The target is the bacterial nucleoid-associated protein SAMN05660299_01845.

Target sequence: MFGGNMQGMMKKVQKMQKEMQKMQEDLKTRTVEATVGGGVLTIVMNGEKKVESVHIDPSIIDPEDVDMLEDLVVAAVNEANQKVDDMMAQEMGKITGGMKLPGMF

Starting nanobody, numbered sequentially along the chain: EVQLLESGGGEVQPGGSLRLSCAASGFTISDYWMSWYRQAPGKQREWVSVIFKKGKTFYAESVKGRFTISRDNAKNTLYLQMSSLRAEDTAVYYCAREDVYGGSLDYDSWGQGTLVTVKP

Predicted structure:
Amino acid sequence: MFGGNMQGMMKKVQKMQKEMQKMQEDLKTRTVEATVGGGVLTIVMNGEKKVESVHIDPSIIDPEDVDMLEDLVVAAVNEANQKVDDMMAQEMGKITGGMKLPGMF
Amino acid sequence: EVQLLESGGGEVQPGGSLRLSCAASGFTISDYWMSWYRQAPGKQREWVSVIFKKGKTFYAESVKGRFTISRDNAKNTLYLQMSSLRAEDTAVYYCAREDVYGGSLDYDSWGQGTLVTVKP
Repeated sequence: MFGGNMQGMMKKVQKMQKEMQKMQEDLKTRTVEATVGGGVLTIVMNGEKKVESVHIDPSIIDPEDVDMLEDLVVAAVNEANQKVDDMMAQEMGKITGGMKLPGMF
Repeated sequence: EVQLLESGGGEVQPGGSLRLSCAASGFTISDYWMSWYRQAPGKQREWVSVIFKKGKTFYAESVKGRFTISRDNAKNTLYLQMSSLRAEDTAVYYCAREDVYGGSLDYDSWGQGTLVTVKP
């Protein structure tokens, strides 16, 4: 007789799946902030890894050194991406009790 | 092999000056962003200053006007000239080669640091 134990386990798995789905939906709008160069360039990125805003201090705008601005943008985007990955890993850990699940990462 | 060796730290009274050096080997410092960081006891490491590939420099607000980052490409050496030192400048100072593609967390190499102590 497997109905009672199997039903209980299926409901727990279904609850975890719903919690993860809700968490993923909530994280879509949650943001991180990446700053480089002591704040001269700041990127705000959401959980879908879409950039929501960029702030550029005018002091780094130099027509004679466009490469500097390009490098700052690359660094900021890479830092923002890492912060989103860390946020996702931390929030998934809360739902799974710290266990990594196949296909989540 | 990439190596960075900081030197020039010491004890100094408030208002004093020090010049820190960072001798680099295994790469050409003008091909990279080069930065100074510091870490006070019990605190997180914090960014101090950066010199970019073409020589433009930026500073943390707390050190603007008092510190000057520079380099000597012929000696492959990074410098931090510190003046008007304050007690809050007491920290171990590190130089670092920045990896633009890895962001601020992906440093290739750090030196062992050089201690600056500003007596109260």

All structures and outcomes here are computed predictions, not experimental measurements.

## Mutant 1: D31S and D108Y

The nanobody's Asp31 in CDR1 and Asp108 in CDR3 have no stable contact with the target. The prediction flags replacing them as a possible no-op for affinity. Ser31 and Tyr108 find no partners either, which probably explains it. The starting design remains the current lead.

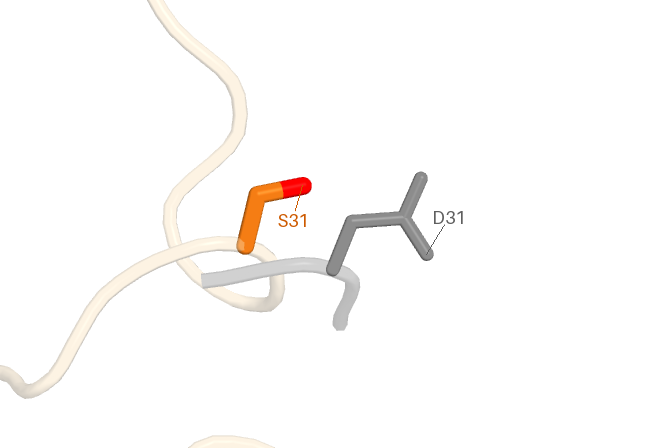
D31S, with the old side chain gray and the new one orange; target residues, blue in other close-ups, are too distant to appear. Throughout, dashed lines are the polar contacts of just the one model drawn; the text goes by what most predictions agree on, which may be fewer bonds.

## Mutant 2: F58L and Y107F

Phe58 in CDR2 rests against the target's Val40, Ser59, Ile60 and Met68, while Tyr107 in CDR3 has no regular partner. The modeled complex suggests that these mutations leave binding about unchanged. Leu58 keeps only Val40 and Phe107 stays unengaged, so the broad reach of the Phe58 ring may be worth little.

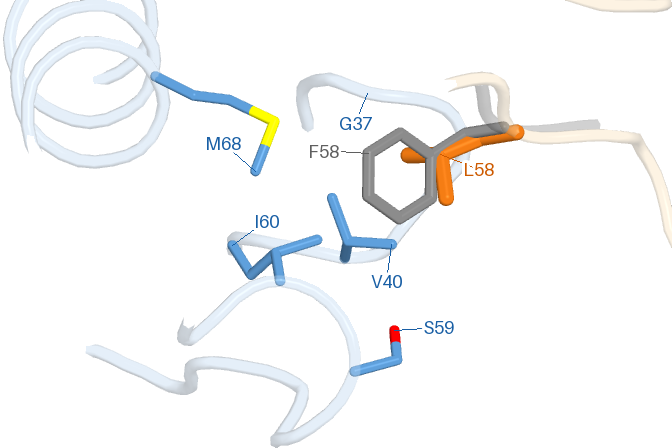
F58L beside target Val40, Ser59, Ile60 and Met68.

## Mutant 3: E98L and V100P

In CDR3, Glu98 makes no lasting contact, and Val100 lies on the target helix at Asp71, Val74 and Ala75. The mutations are predicted to spare affinity. Leu98 adds no contact and Pro100 retains just Asp71. Binder neighbors may compensate, as Tyr101 now hydrogen bonds to Asp71 and Leu105 meets Ala75.

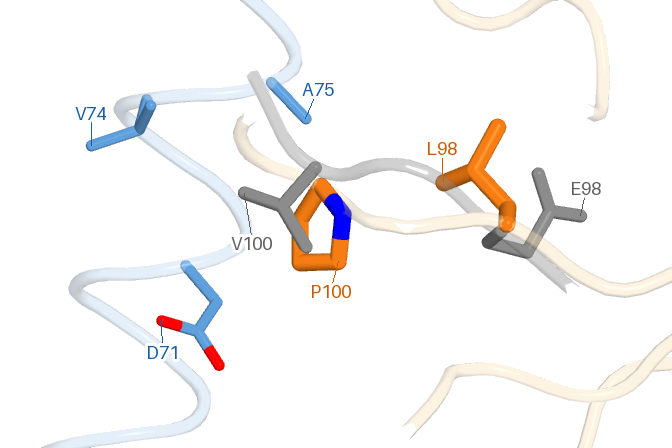
V100P and E98L with target Asp71, Val74 and Ala75.

## Mutant 4: F58N and Y107R

Phe58, on the target patch around Val40 and Ile60, becomes a small polar asparagine, and the unengaged Tyr107 becomes arginine. The way I read the prediction, this is a gain for binding, and both mutations enter the current lead.

Asn58 hydrogen bonds to the backbone of target Gly37 and Gly38. Glycines leave their backbone accessible, which suits a short amide. Nearby, binder Phe52 trades target Leu72 for Gly37, and binder Lys56 loses its bond to target Ser59. Arg107 has no steady partner, so Asn58 is the likelier cause, though this pair cannot prove it.

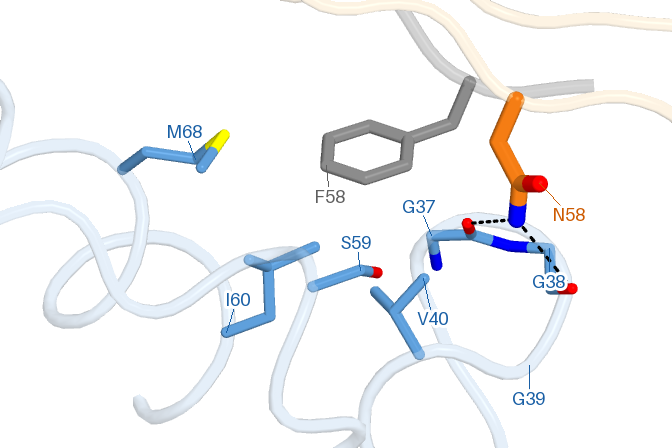
F58N among target Gly37, Gly38, Val40 and Ile60.

## Mutant 5: N58L and Y101R

Binder Asn58 holds the target's glycine loop, while Tyr101 in CDR3 leans on target Val74 and bonds through its backbone to target Asn78. With these mutations, predicted binding comes out weaker than for the current lead. Leu58 touches target Gly37, Val40 and Ile60, but its side chain cannot hydrogen bond, and Arg101 only grazes Asn78. Either change could be responsible.

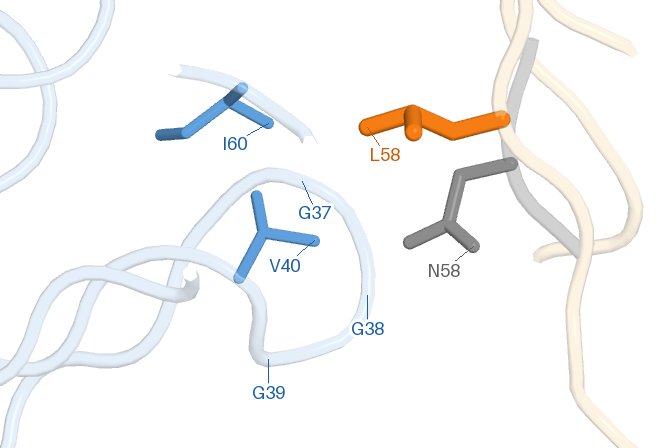
N58L near target Gly37, Gly38, Val40 and Ile60.

## Mutant 6: G103Y and L105F

Gly103 and Leu105 in CDR3 both just brush target Glu79. Swapped into the current lead, the two aromatics do little to modeled binding. The nanobody shifts and its Tyr101 bonds to target Asp71, but neither new ring settles on the target. The extra bulk apparently finds nothing to fill.

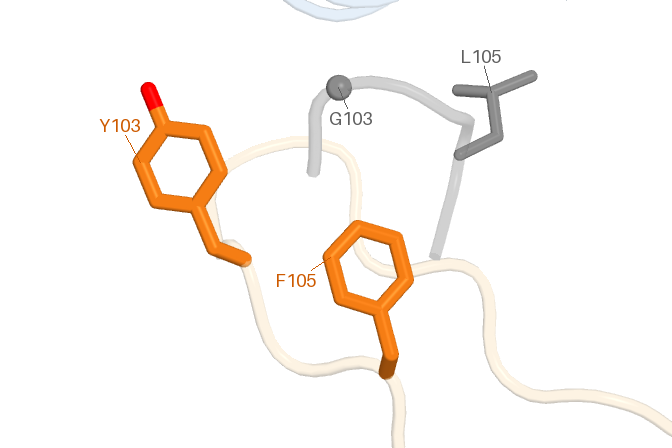
L105F and G103Y, with the old binder overlaid on the new pose.

## Mutant 7: V100I and G103A

In the current lead, Val100 rests only on target Ala75, and Gly103 skims target Glu79. The prediction flags this pair as possibly neutral for affinity. Ile100 spans target Asp71, Val74 and Ala75 and makes a backbone hydrogen bond to Asn78, while Ala103 grazes target Gln82. The contacts do not explain why this fuller fit brings no gain, and neither mutation is kept.

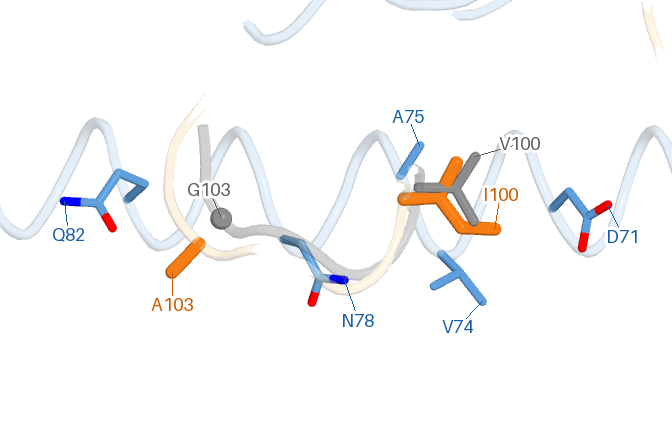
V100I and G103A with target Asp71, Val74, Ala75, Asn78 and Gln82.

## Mutant 8: F52V and G103Y

Phe52 in CDR2 presses against target Gly37 and Met68, while Gly103 sits at the edge by target Glu79. The modeling suggests that this pair loosens binding greatly. No reliable pose emerges, so new contacts are unknown. Since G103Y was tolerated in mutant 6, losing the large Phe52 ring is the main suspect.

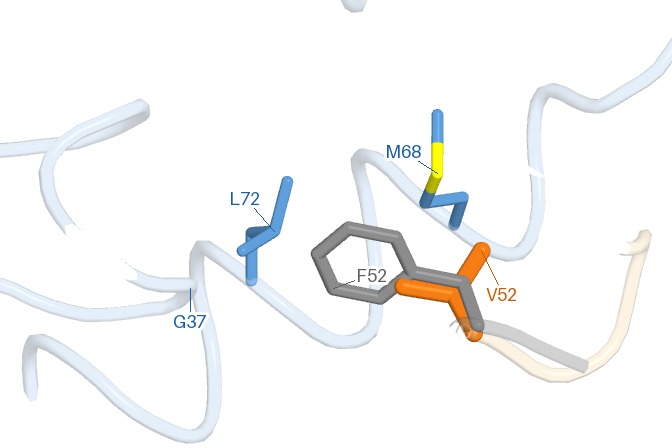
F52V laid onto the earlier pose, with target Gly37, Met68 and Leu72.

## Mutant 9: N58L and L105S

Leucine again replaces Asn58 at the target's glycine loop, and serine replaces Leu105, which lightly touches target Glu79. The mutations are predicted to compromise affinity. Leu58 contacts only target Val40, and Ser105 holds nothing. Both N58L mutants give up the loop hydrogen bonds and fare worse, which suggests those bonds matter.

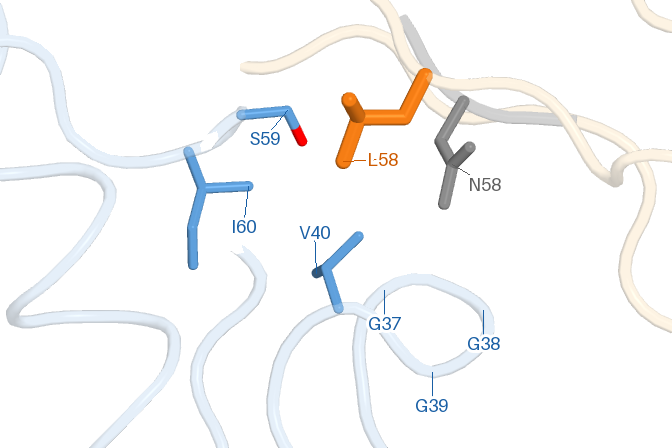
N58L with target Gly37, Gly38, Val40, Ser59 and Ile60.

## Mutant 10: K54V and G103P

Lys54 in CDR2 bonds to the backbone of target Glu64 and lies against Asp65, while binder Gly103 hardly reaches the target. As I see the prediction, this pair is a loss for binding. Val54 keeps Asp65 but drops the hydrogen bond, and Pro103 has no stable contact. Removing a positive charge beside an acidic loop may hurt, as may stiffening CDR3.

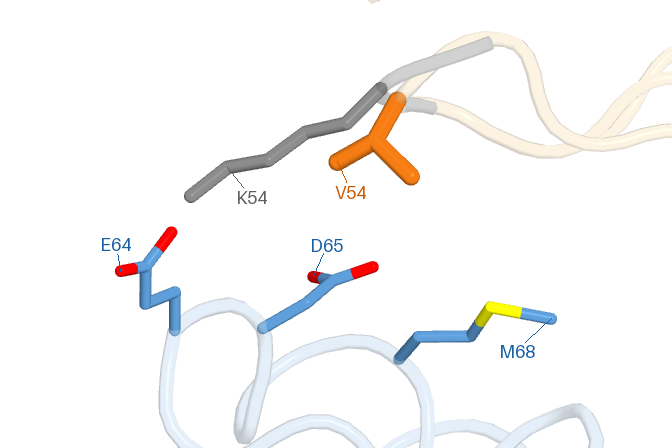
K54V beside target Glu64, Asp65 and Met68.

## Mutant 11: W33M and L105I

Trp33 in CDR1 covers Asp71, Leu72 and Ala75 on the target helix, whereas binder Leu105 is peripheral. With both mutated, computed binding comes out weaker than for the current lead. The pose is too uncertain to assign contacts. A flexible methionine plausibly cannot replace the broad, flat face of tryptophan, though L105I may contribute.

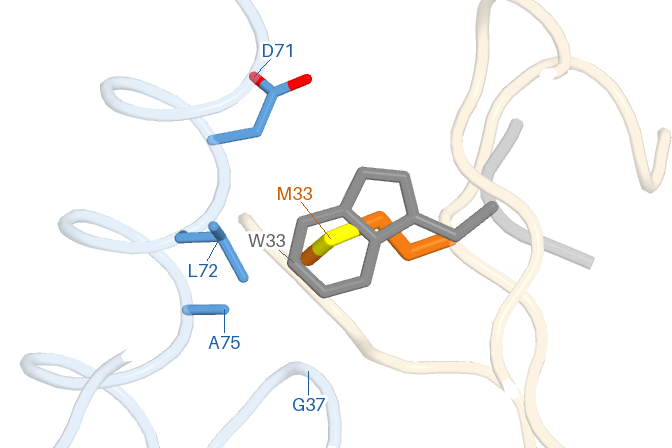
W33M with target Gly37, Asp71, Leu72 and Ala75.

## Mutant 12: V100I and D108Y

Binder Val100 touches target Ala75, and Asp108 has no steady partner. Swapped into the current lead, these mutations boost predicted binding by a large margin, and both are carried forward.

Ile100 stretches across target Asp71, Val74 and Ala75, with its backbone bonded to Asn78. Its extra carbon seems to suit the helix surface, while Tyr108 makes no lasting contact. Yet each mutation has appeared in a neutral pair, and Ile100 made the same contacts in mutant 7. The gain may depend on the combination, and contacts alone do not explain it.

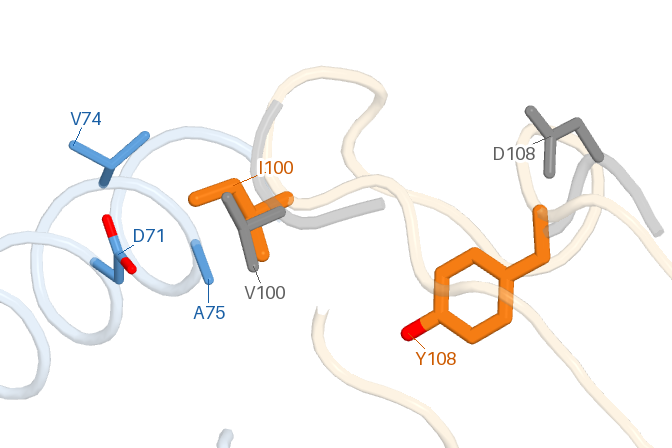
V100I and D108Y with target Asp71, Val74 and Ala75.

## Mutant 13: V50S and S104M

Val50 in CDR2 just reaches target Gly37, and Ser104 in CDR3 brushes target Gln82. The prediction flags a possible large loss of affinity. Neither new residue engages the target, and binder Asn58 loses its bond to target Gly38. Val50 may provide hydrophobic support for its neighbors, although Met104 could share the blame.

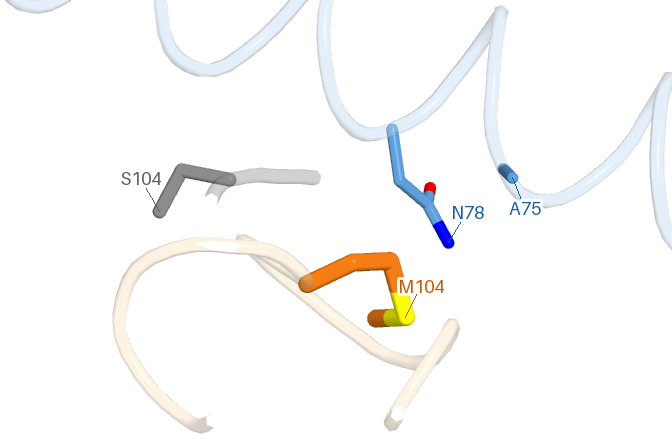
S104M near target Ala75 and Asn78, with the old binder overlaid on the new pose.

## Mutant 14: I100P and G103A

Binder Ile100 spans the target helix, and Gly103 now skims target Asn78, Glu79 and Gln82. The modeled complex suggests that mutating both loosens binding. Pro100 keeps only target Asp71 and loses the backbone bond to Asn78, while Ala103 falls out of contact. Proline was tolerated in mutant 3, perhaps because there was less to lose in replacing valine.

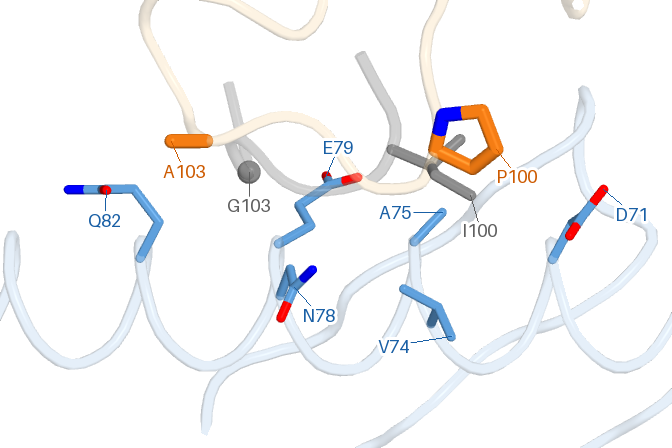
I100P and G103A along the target helix from Asp71 to Gln82.

## Mutant 15: K53Q and S104G

Lys53 in CDR2 forms a salt bridge with target Asp71, and Ser104 grazes target Gln82. These mutations are expected to reduce affinity. Gln53 still hydrogen bonds to Asp71, and Gly104 stays marginal. The lost charge pairing is the likely cost, even though binder Lys54 picks up salt bridges to target Asp65 and Asp67.

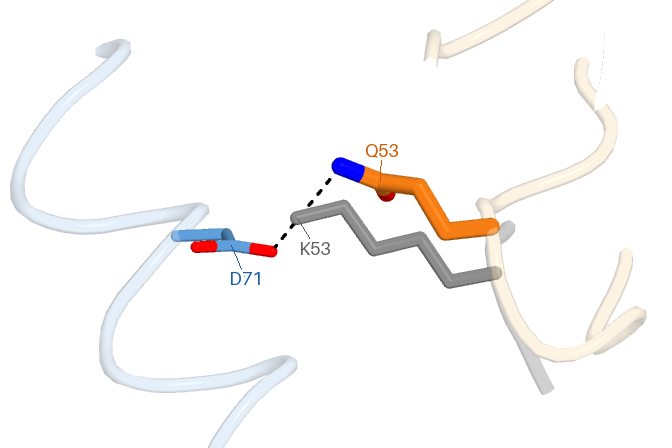
K53Q facing target Asp71.

## Mutant 16: I100D and S104N

Aspartate replaces Ile100 over target Asp71, Val74 and Ala75, and asparagine replaces the peripheral Ser104. I read the prediction as a heavy loss for binding. Neither new residue holds the target, and binder Trp33 and Tyr101 lose Ala75 and Val74, respectively. A carboxylate probably fits poorly on a nonpolar patch beside another acid.

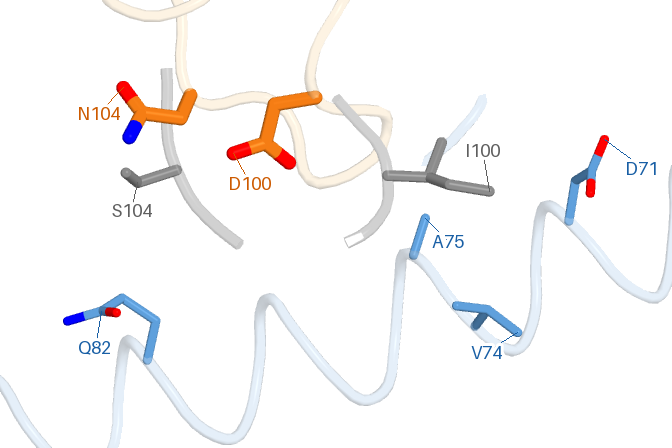
I100D and S104N with target Asp71, Val74, Ala75 and Gln82.

## Mutant 17: N58D and Y101M

Binder Asn58 bonds to the target's glycine loop, and Tyr101 rests on target Val74. With these mutations, modeled binding comes out far weaker than for the current lead. The pose moves, Met101 disengages, and binder Ile100 loses target Val74 and Asn78. Asp58 lands on target Val40 and Ile60, close to the target's Asp57. Charge repulsion and the loss of asparagine's hydrogen bond donor may both contribute.

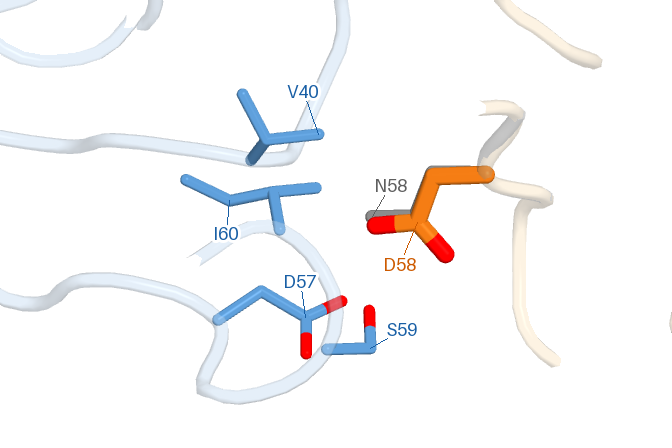
N58D near target Val40, Asp57 and Ile60, with the old binder overlaid on the new pose.

## Mutant 18: V50L and S104N

Binder Val50 and Ser104 make glancing contact with target Gly37 and Gln82, respectively. Placed in the current lead, the mutations leave predicted binding about the same and are not kept. Leu50 sits more fully on Gly37, and Asn104 still brushes Gln82. This fits a hydrophobic preference at position 50 and points to I100D as the problem in mutant 16.

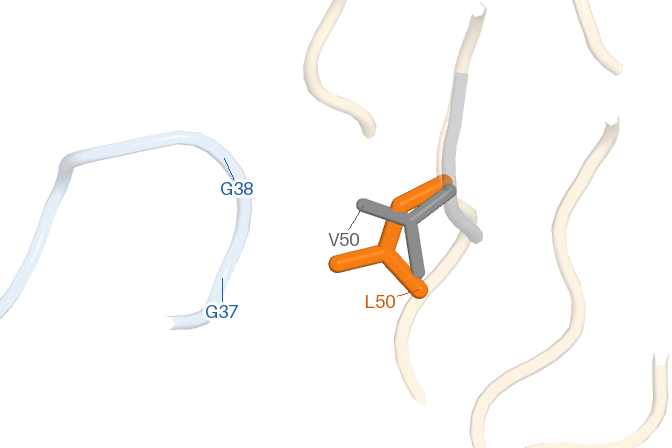
V50L beside target Gly37 and Gly38.

## Mutant 19: F52Q and K54N

In CDR2, Phe52 contacts target Gly37 and Met68, and Lys54 engages target Glu64 and Asp65. The prediction flags a possible steep drop in affinity, with no trustworthy pose to inspect. Both mutants lacking Phe52 fare very poorly, suggesting that its ring helps seat the nanobody, though losing Lys54 may add to the damage.

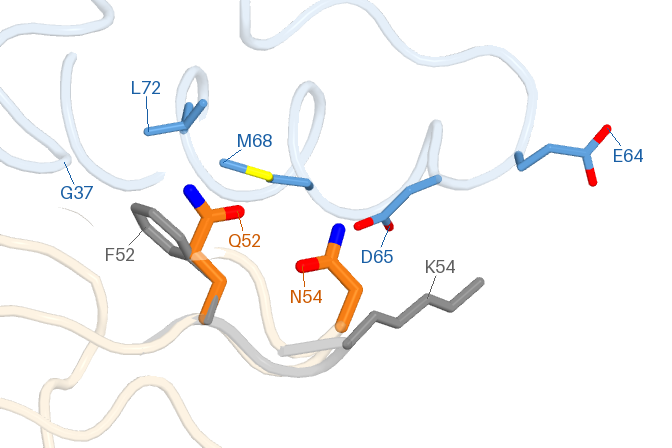
F52Q and K54N laid onto the earlier pose, with target Gly37, Glu64, Asp65 and Met68.

## What the predictions favor

The best design is mutant 12, which carries F58N, V100I, Y107R and D108Y. It is predicted to bind far better than the start, with moderate confidence in the modeled interface.

Final sequence: EVQLLESGGGEVQPGGSLRLSCAASGFTISDYWMSWYRQAPGKQREWVSVIFKKGKTNYAESVKGRFTISRDNAKNTLYLQMSSLRAEDTAVYYCAREDIYGGSLDRYSWGQGTLVTVKP

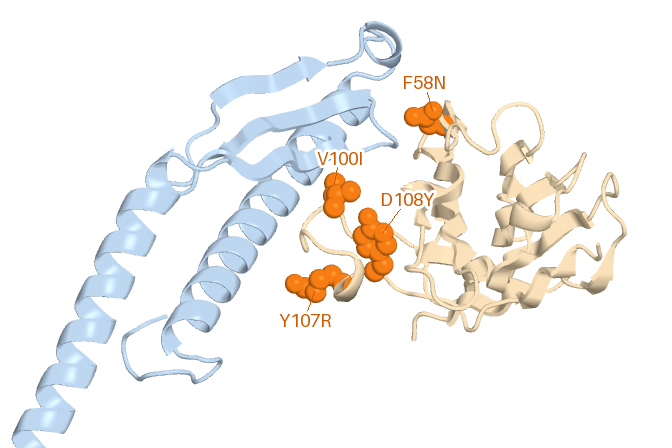
The final complex, with the target pale blue, the binder pale orange and the mutated side chains as orange spheres.

Against the target helix from Asp71 to Asn78, the predictions favor substantial nonpolar side chains on the binder: Trp33, Ile100 and probably Tyr101. At the target's glycine loop they favor a neutral hydrogen bond donor, Asn58, alongside an aromatic Phe52 and valine or leucine at position 50. Positive charge suits the target's acids, with binder Lys53 at Asp71, Lys54 at Asp65 and the unmutated Lys56 at Asp62.

The predictions argue against aspartate at binder positions 58 or 100, removing the rings at 33 or 52, and neutralizing Lys53 or Lys54. Extra bulk at 103 to 105 shows no benefit, while Arg107 and Tyr108 accompany the gains without an evident contact role. Because every mutant changes two residues, each of these preferences remains an inference.